# Fitting a nanobody to a helix of oil and charge

How do we grip a helix on which greasy side chains sit right beside charged ones? Covering methionine, leucine and valine is favorable, but taking water away from a nearby arginine or aspartate has a price. That is the problem posed by our target, a Mor transcription activator domain-containing protein from Bacillota, of which we may be seeing just one domain. Every structure and outcome here comes from computation, and none from an experiment.

Here is the target: MKYSKADKVLPIEIVEIIQQYIDGEYLYIPRKVGKEKSWGEKSGTRNMLDVRNKDIYSKYLKGATIMELSSEFYLSDKSIRRIICEQKKKCSNST

And here is the starting nanobody: QVQLVESGGGLVQAGGSLRLSCAASGYTSSIIVMGWFRQAPGKEREGVAAMPLSGDSTLYADSVKGRFTISRDKGKNTVYLQMDSLKPEDTATYYCAALLRRRGGFEHLQWGQGTQVTVSS

Modelled complex:
Amino acid sequence: MKYSKADKVLPIEIVEIIQQYIDGEYLYIPRKVGKEKSWGEKSGTRNMLDVRNKDIYSKYLKGATIMELSSEFYLSDKSIRRIICEQKKKCSNST
Amino acid sequence: QVQLVESGGGLVQAGGSLRLSCAASGYTSSIIVMGWFRQAPGKEREGVAAMPLSGDSTLYADSVKGRFTISRDKGKNTVYLQMDSLKPEDTATYYCAALLRRRGGFEHLQWGQGTQVTVSS
């Protein structure tokens, strides 16, 4: 196939776009954790969801039940549990 | 249905201040987060500030932290962006956005039409 190391990770179309700016050199691509704090995301939905999820987690830490959070945010119990777990992992991974 | 109307944009000298307002109407009980985004010509839209309507977890872009303040009226679905120490690079169309409670398996983000802010040197 036609992938080098970048080709094995990215679609060829993206590699060709990158090559318009840098070619035959090393390029550092920051981890998504930096992108999670970035307000430059195209849709904007991810940033707003991050604020929602932090609010859910904050309320959970203050004693809100899964059922109360599910009712308040119109999310399933499963979704609330997944969000809490992801927020815990963010805090753990950031240390 | 939720509708968002921005106001307060305009032309201001560098170092000046503006206060943007965003009034939400319609099915406003569905709103859980409100925020401000901006887009300069030739650039991607970027987040500026956001806050939940039921909590205190505000978020600011690094480029505006300490100069811009998001706030809201208690008991109303109106949010404000106080913009102080404005710079020419703050020139953009500013959009209000509202994140609604999930419905039909989708998260829904509602946008306003935008208000122009121009900062002259």

Numbering runs sequentially along each chain, with no antibody scheme. The site centers on the target helix bearing M48, L49, V51, R52 and D55, flanked by the W39 loop and the stretch from E72 to L75. The nanobody meets it with framework residues and all three binding loops, the CDRs. Substitutions are always in the nanobody, and each design is compared with the best so far, the parent sequence.

## The patch around target M48

We begin with G55F and L99I. Binder G55, in CDR2, only grazes target D55, while L99, in CDR3, rests against target M48, L49 and R52. The design is predicted to bind far worse, and no reliable pose emerges. Isoleucine branches closer to the backbone and may fit poorly, though replacing the flexible glycine could be equally responsible.

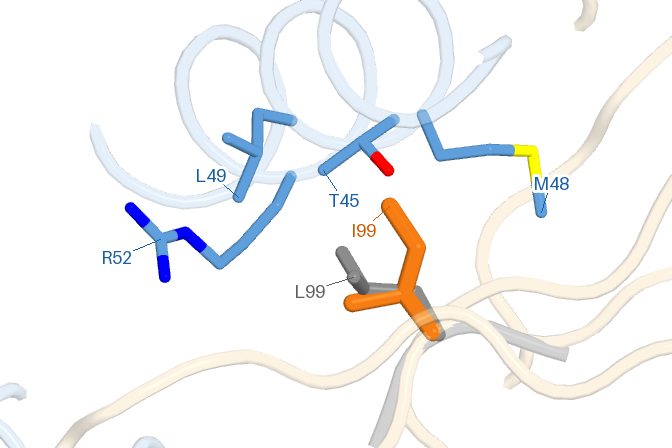
L99I is laid onto the parent pose, with the old side chain gray, the new one orange, and target T45, M48, L49 and R52 blue. In every panel, a dashed line is a polar contact in that particular model; the discussion ignores those that don't recur across predictions.

Next come A50T and L99Q. Binder A50, in CDR2, touches target W39, and L99 covers the M48 patch. In silico, this pair underperforms badly. Its placement is uncertain, but a polar amide would plausibly be a poor partner for methionine and leucine.

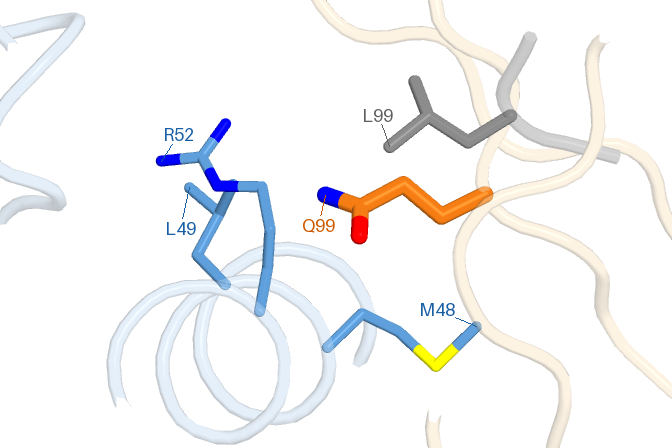
L99Q appears with target M48, L49 and R52.

A50P and L99F change the same contacts, with target W39 and the M48 patch. Predicted binding falls steeply. We have no trustworthy complex to inspect; proline may strain the backbone, or the phenyl ring may be too bulky.

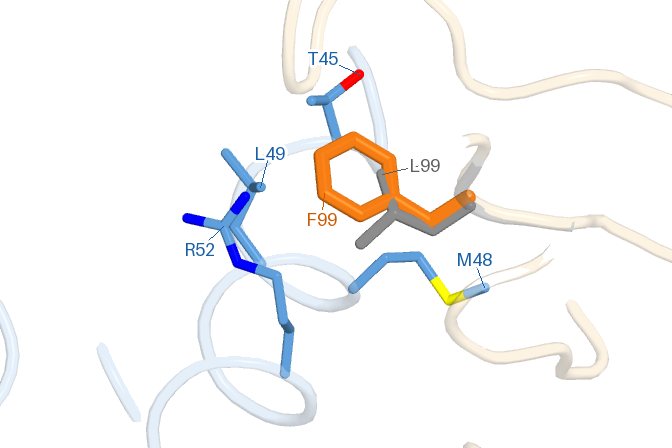
L99F is overlaid on the parent pose near target M48, L49 and R52.

## Between target R52 and F73

Now consider I32Y and E107Y. Binder I32, in CDR1, lies against target R52, while E107, in CDR3, forms a salt bridge with that arginine and touches target L49. This design outperforms the start in silico and becomes the parent sequence.

Y32 meets target F73 and hydrogen-bonds to the backbone of E72. Y107 lies on target L49 and R52 and bonds to the backbone of F73. Elsewhere, the backbones of binder G47 and T58 gain bonds to target G40 and K54, although some CDR3 packing is lost. Rings that offer both surface and a hydroxyl seem to repay the missing salt bridge, but we cannot divide the credit between them.

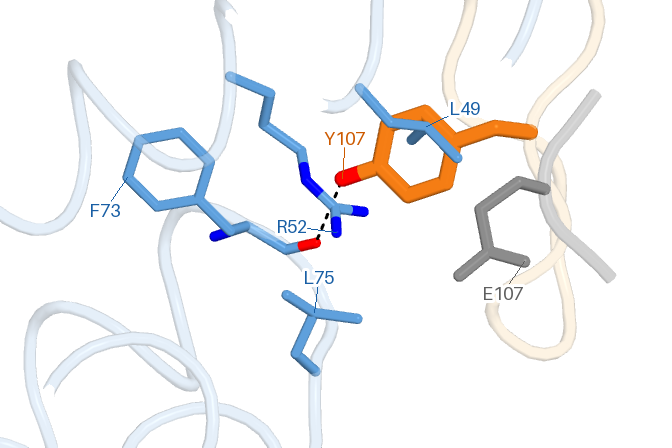
E107Y is shown among target L49, R52, F73 and L75.

M34S and Y107R follow. Binder M34 hardly reaches target M48, and Y107 holds target L49, R52 and F73. The pair is predicted to diminish binding sharply. S34 stays marginal, R107 finds no lasting partner, and binder Y32 loses its bond to target E72. Losing the ring and placing a positive charge near target R52 are both plausible costs.

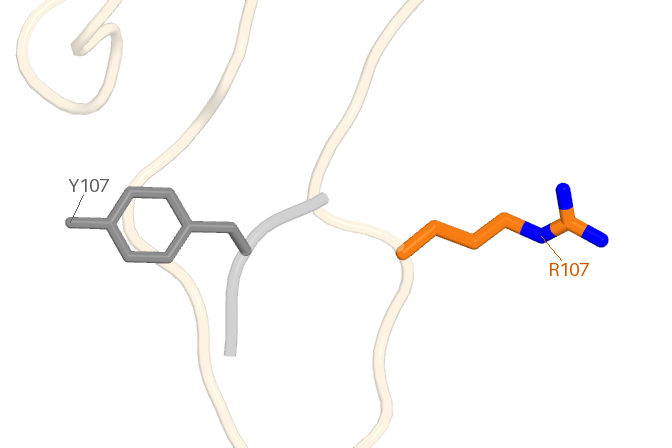
Y107R is shown with the old binder laid onto the new pose and no target residue near enough to draw.

## From target W39 along the helix

What about A50M with L59H? Both original residues touch target W39, and binder L59 also spans target D50, V51 and K54. The design is predicted to bind much worse. M50 reaches target N47, M48 and V51, and H59 keeps V51 and K54, but neither holds W39. The new packing apparently fails to replace the old.

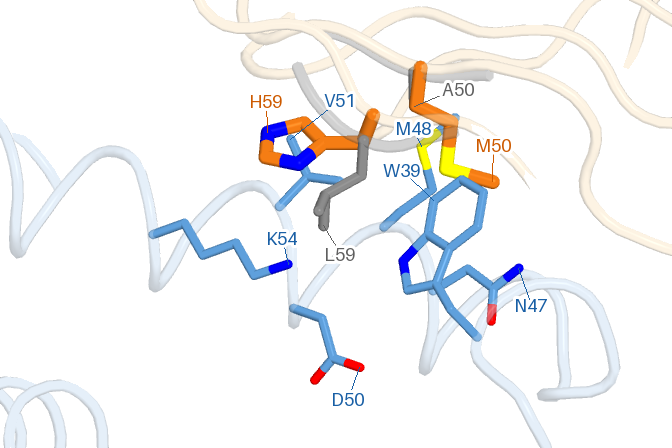
L59H and A50M appear with target W39, N47, M48, D50, V51 and K54.

The next design combines G55R, T58D and L99Y. Binder G55 skims target D55, the T58 backbone bonds to target K54, and L99 sits on target M48 and L49. It underperforms by a wide margin in silico. No dependable pose results, so crowding by the tyrosine is only one candidate explanation.

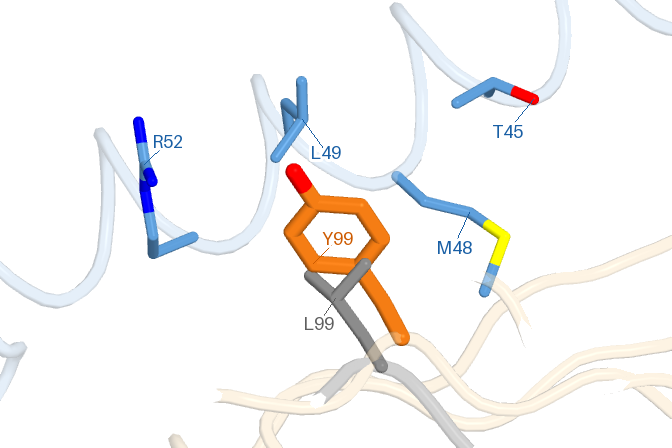
L99Y is drawn beside target T45, M48, L49 and R52.

A50D and R101Y replace the alanine against target W39 and a CDR3 arginine against target Y74. Computed binding is far weaker, and the arrangement of the chains is unresolved. Burying a carboxylate beside tryptophan would be costly, which makes A50D a reasonable suspect.

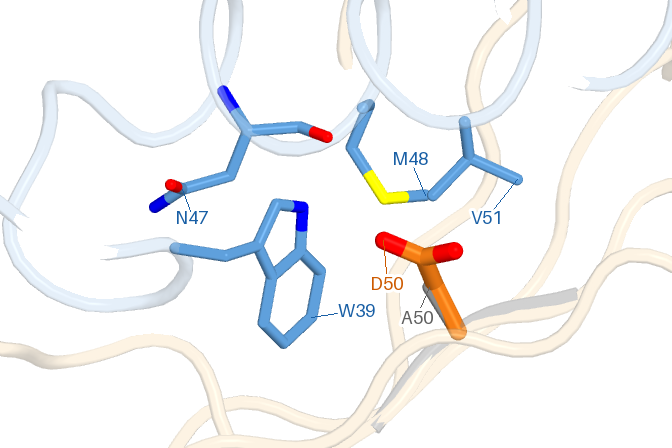
A50D is laid onto the parent pose by target W39, N47, M48 and V51.

Take V33L with G105W. Binder V33 nestles among target M48, V51 and R52, whereas G105 just brushes target Y74. Together they are predicted to diminish binding greatly. L33 keeps the same neighbors and W105 makes no stable contact, but binder Y32 trades its bond with target E72 for one with D55, and binder S54 loses its own bond to D55. Perhaps the added bulk nudges the loops out of register.

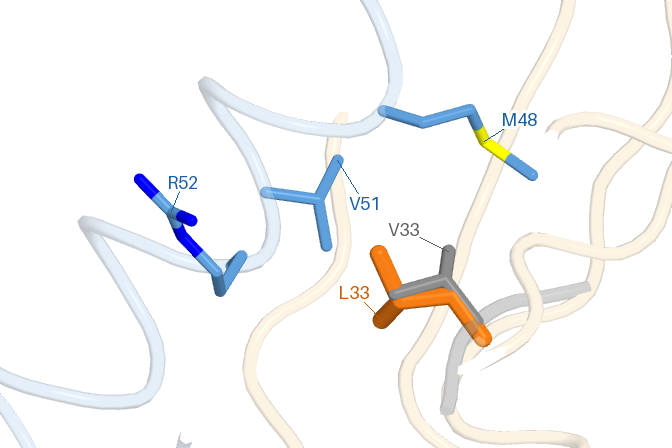
V33L is shown with target M48, V51 and R52, the old binder laid onto the new pose.

V33F, G55N and L59S alter that same valine, the glycine near target D55, and the leucine spanning target W39, D50, V51 and K54. This design is predicted to bind far worse, and cannot be placed with confidence. It may overfill one hydrophobic contact while emptying another.

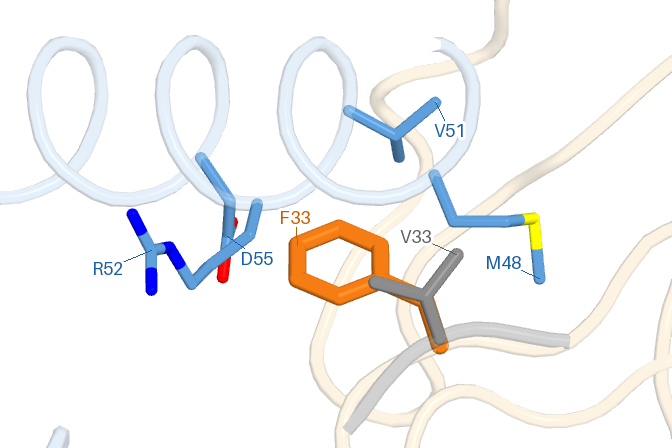
V33F is overlaid on the parent pose beside target M48, V51, R52 and D55.

## The flanks at target D55 and Y74

We turn to P52A, S54N and F106L. Binder P52 touches target D55, S54 hydrogen-bonds to target D55 and K59, and F106 has no consistent partner. The combination is predicted to boost binding, and all three are carried forward.

A52 still touches target D55, N54 bonds through its backbone to target K59, and L106 remains unengaged. Binder D56 gains hydrogen bonds to target D55 and S58, despite bringing two negative charges close. Removing proline may let CDR2 settle against the helix, although no design isolates that effect.

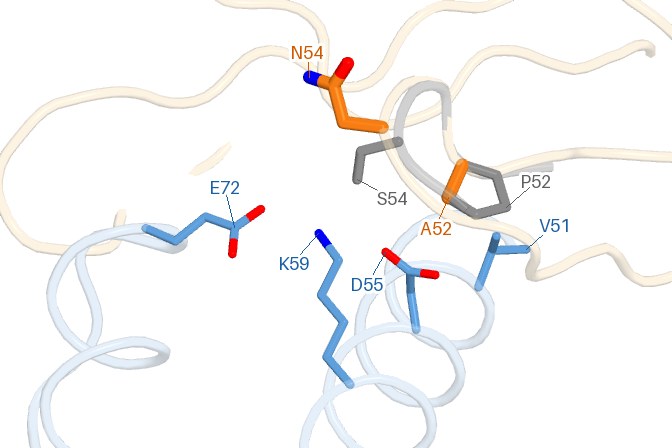
S54N and P52A appear with target V51, D55, K59 and E72.

L100V and R102Y change two CDR3 residues with no persistent contact with the target. The result outperforms the parent sequence in silico and takes its place. Neither new side chain engages the target. However, binder L99 and L109 regain target R52 and T45, respectively, and R101 bonds to the backbone of target Y74, while binder D56 loses its backbone bond to target D55. The benefit may be indirect, through the shape of the loop.

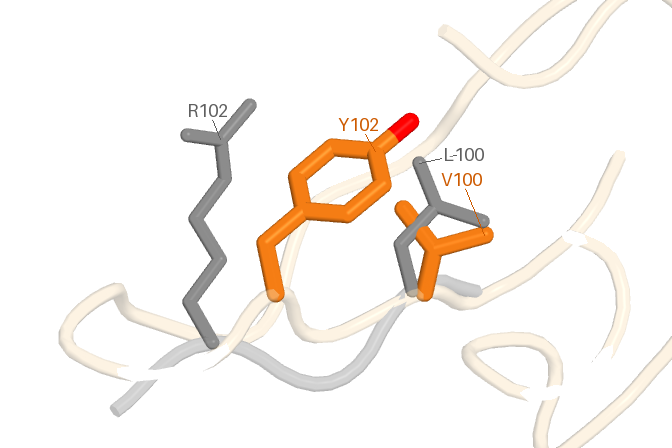
R102Y and L100V are shown with no target residue within drawing distance.

## The face of the helix

Now we have L59V and L109F. Binder L59 spans target W39, D50, V51 and K54, and L109 covers target G44, T45 and M48. Predicted binding drops heavily. V59 retains only target V51, F109 shifts from target G44 to L49, and binder A50 and G47 lose their contacts with target W39 and G40. Valine may be too short to bridge loop and helix.

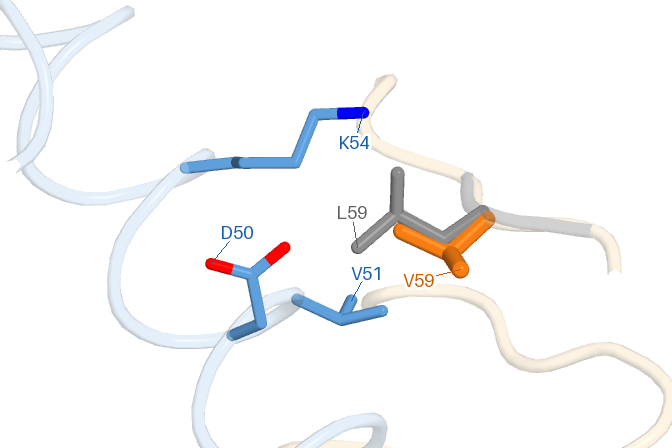
L59V is drawn with target D50, V51 and K54, the old binder laid onto the new pose.

A52L and A97L enlarge two alanines, the first against target D55 and the second at the fringe of target M48. In silico, the design severely underperforms. With no credible pose, we can only suspect that one or both positions lack room for leucine.

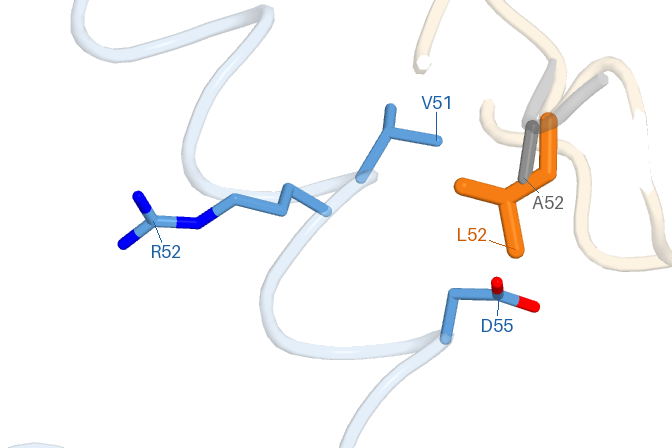
A52L is placed on the parent pose near target V51, R52 and D55.

L99E, R101K and Y107F all fall in CDR3. Binder L99 covers target M48, L49 and R52, R101 bonds to target Y74, and Y107 lies on target L49 and R52 while bonding to F73. The trio is predicted to bind much worse, with no settled geometry. Charge on the hydrophobic patch and loss of the tyrosine hydroxyl could each contribute.

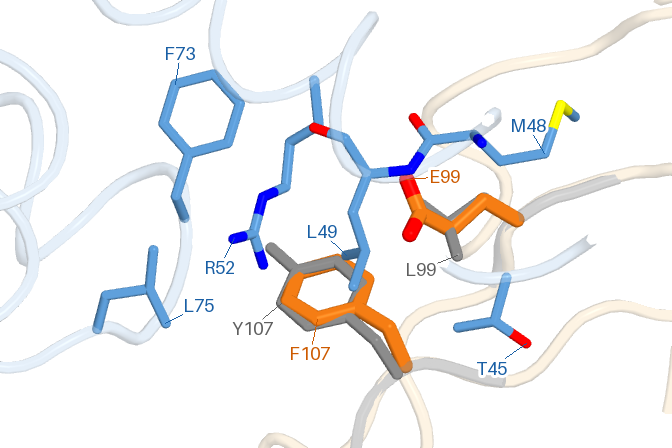
L99E and Y107F are overlaid on the parent pose with target M48, L49, R52 and F73.

Consider M34L, N54W and S57L. Binder M34 grazes target M48, N54 bonds to target K59, and S57 lies against target K54 and D55, bonding to both the side chain and backbone of D55. These substitutions are predicted to diminish binding strongly. L34 stays peripheral, W54 scarcely reaches target K59, and L57 adds target V51 but gives up the serine's bonds. This polar end of the helix probably needs polar partners.

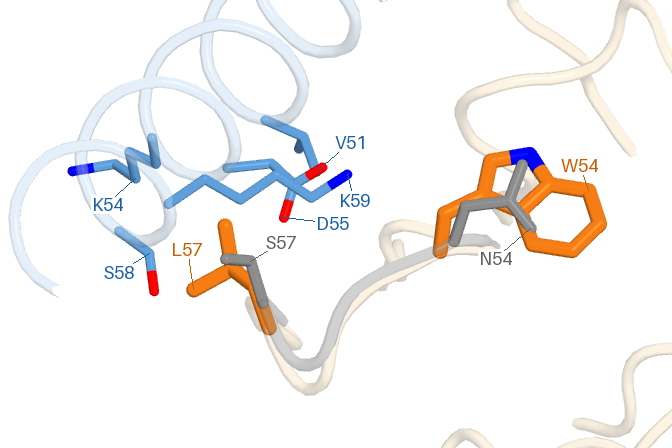
S57L and N54W appear beside target V51, K54, D55, S58 and K59.

## The aromatic borders of the site

A50I, S57G and Y107I replace, respectively, the contact with target W39, the serine bonded to target D55, and the ring beside target L49, R52 and F73. The design falls far below the parent sequence in silico. Its pose is too uncertain to interpret, though the new side chains cannot supply the hydroxyl bonds of the old.

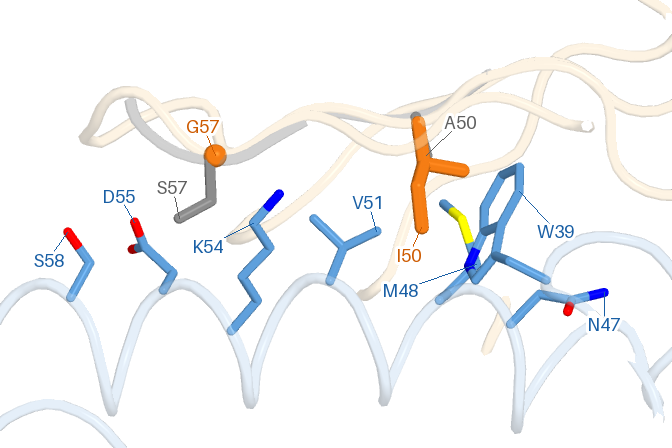
A50I and S57G are laid onto the parent pose with target W39, M48, V51, K54 and D55.

Next are Y32H and L99A. Binder Y32 engages target E72 and F73, and L99 covers target M48, L49 and R52. Modelled binding is far worse. H32 keeps target F73 but loses the bond to E72, and A99 hardly reaches target M48. Both replacements may simply be too short.

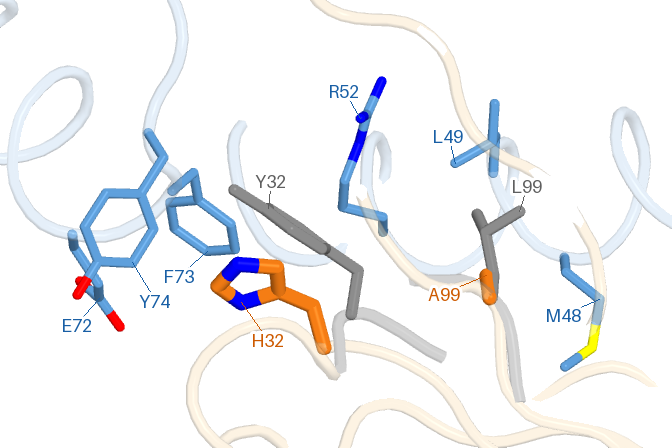
Y32H and L99A are shown with target M48, L49, R52, E72 and F73, the old binder laid onto the new pose.

T58V and R101F change a threonine whose backbone bonds to target K54 and an arginine that both touches and bonds to target Y74. Predicted binding is essentially unchanged, and the parent sequence stays. V58 keeps the backbone bond, which needs no particular side chain. F101 still rests on target Y74 without the hydrogen bond, suggesting that this bond contributes little or is compensated.

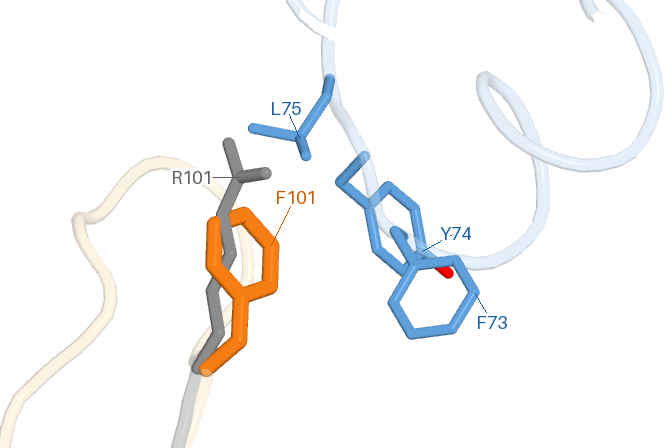
R101F is drawn with target F73, Y74 and L75.

## The whole interface

The best design carries I32Y, P52A, S54N, L100V, R102Y, F106L and E107Y. It is predicted to bind far better than the start, with a confidently modelled interface.

Its sequence is: QVQLVESGGGLVQAGGSLRLSCAASGYTSSIYVMGWFRQAPGKEREGVAAMALNGDSTLYADSVKGRFTISRDKGKNTVYLQMDSLKPEDTATYYCAALVRYRGGLYHLQWGQGTQVTVSS

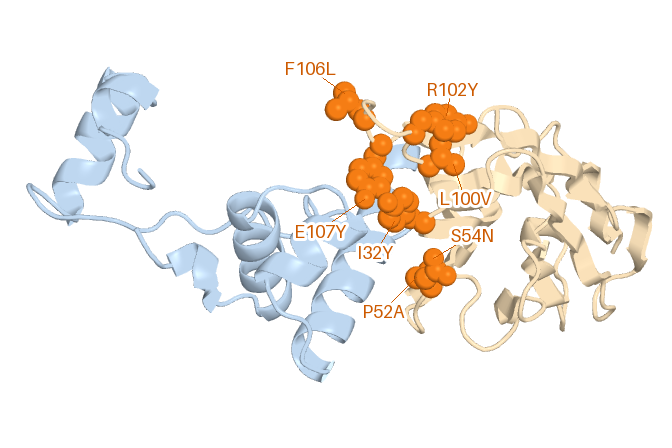
The final complex shows the target in pale blue, the binder in pale orange, and side chains that differ from the start as orange spheres.

So what does this target want? Because substitutions always come in groups here, preferences at single positions remain inferences. The predictions favor a closely fitted hydrophobic center: binder V33, F37, L99 and L109 around target M48, a small A50 against target W39, and L59 reaching from that tryptophan to the helix.

Around this center, they favor hydrogen bonds. Tyrosines at binder positions 32 and 107 combine packing with bonds to the backbone of target E72 and F73, and binder G47 pairs with the backbone of target G40. In CDR2, a small A52 accompanies polar N54, D56 and S57, which meet target K59, K62 and D55, respectively. Binder positions 58 and 101 look more tolerant.

The predictions argue against extra bulk at binder 33 and 52, replacing the alanine at 50 or the leucines at 59 and 99, and removing the hydroxyls at 32, 57 and 107. Even swaps among hydrophobic residues often fare badly, so at the center of this site, shape appears to matter as much as greasiness.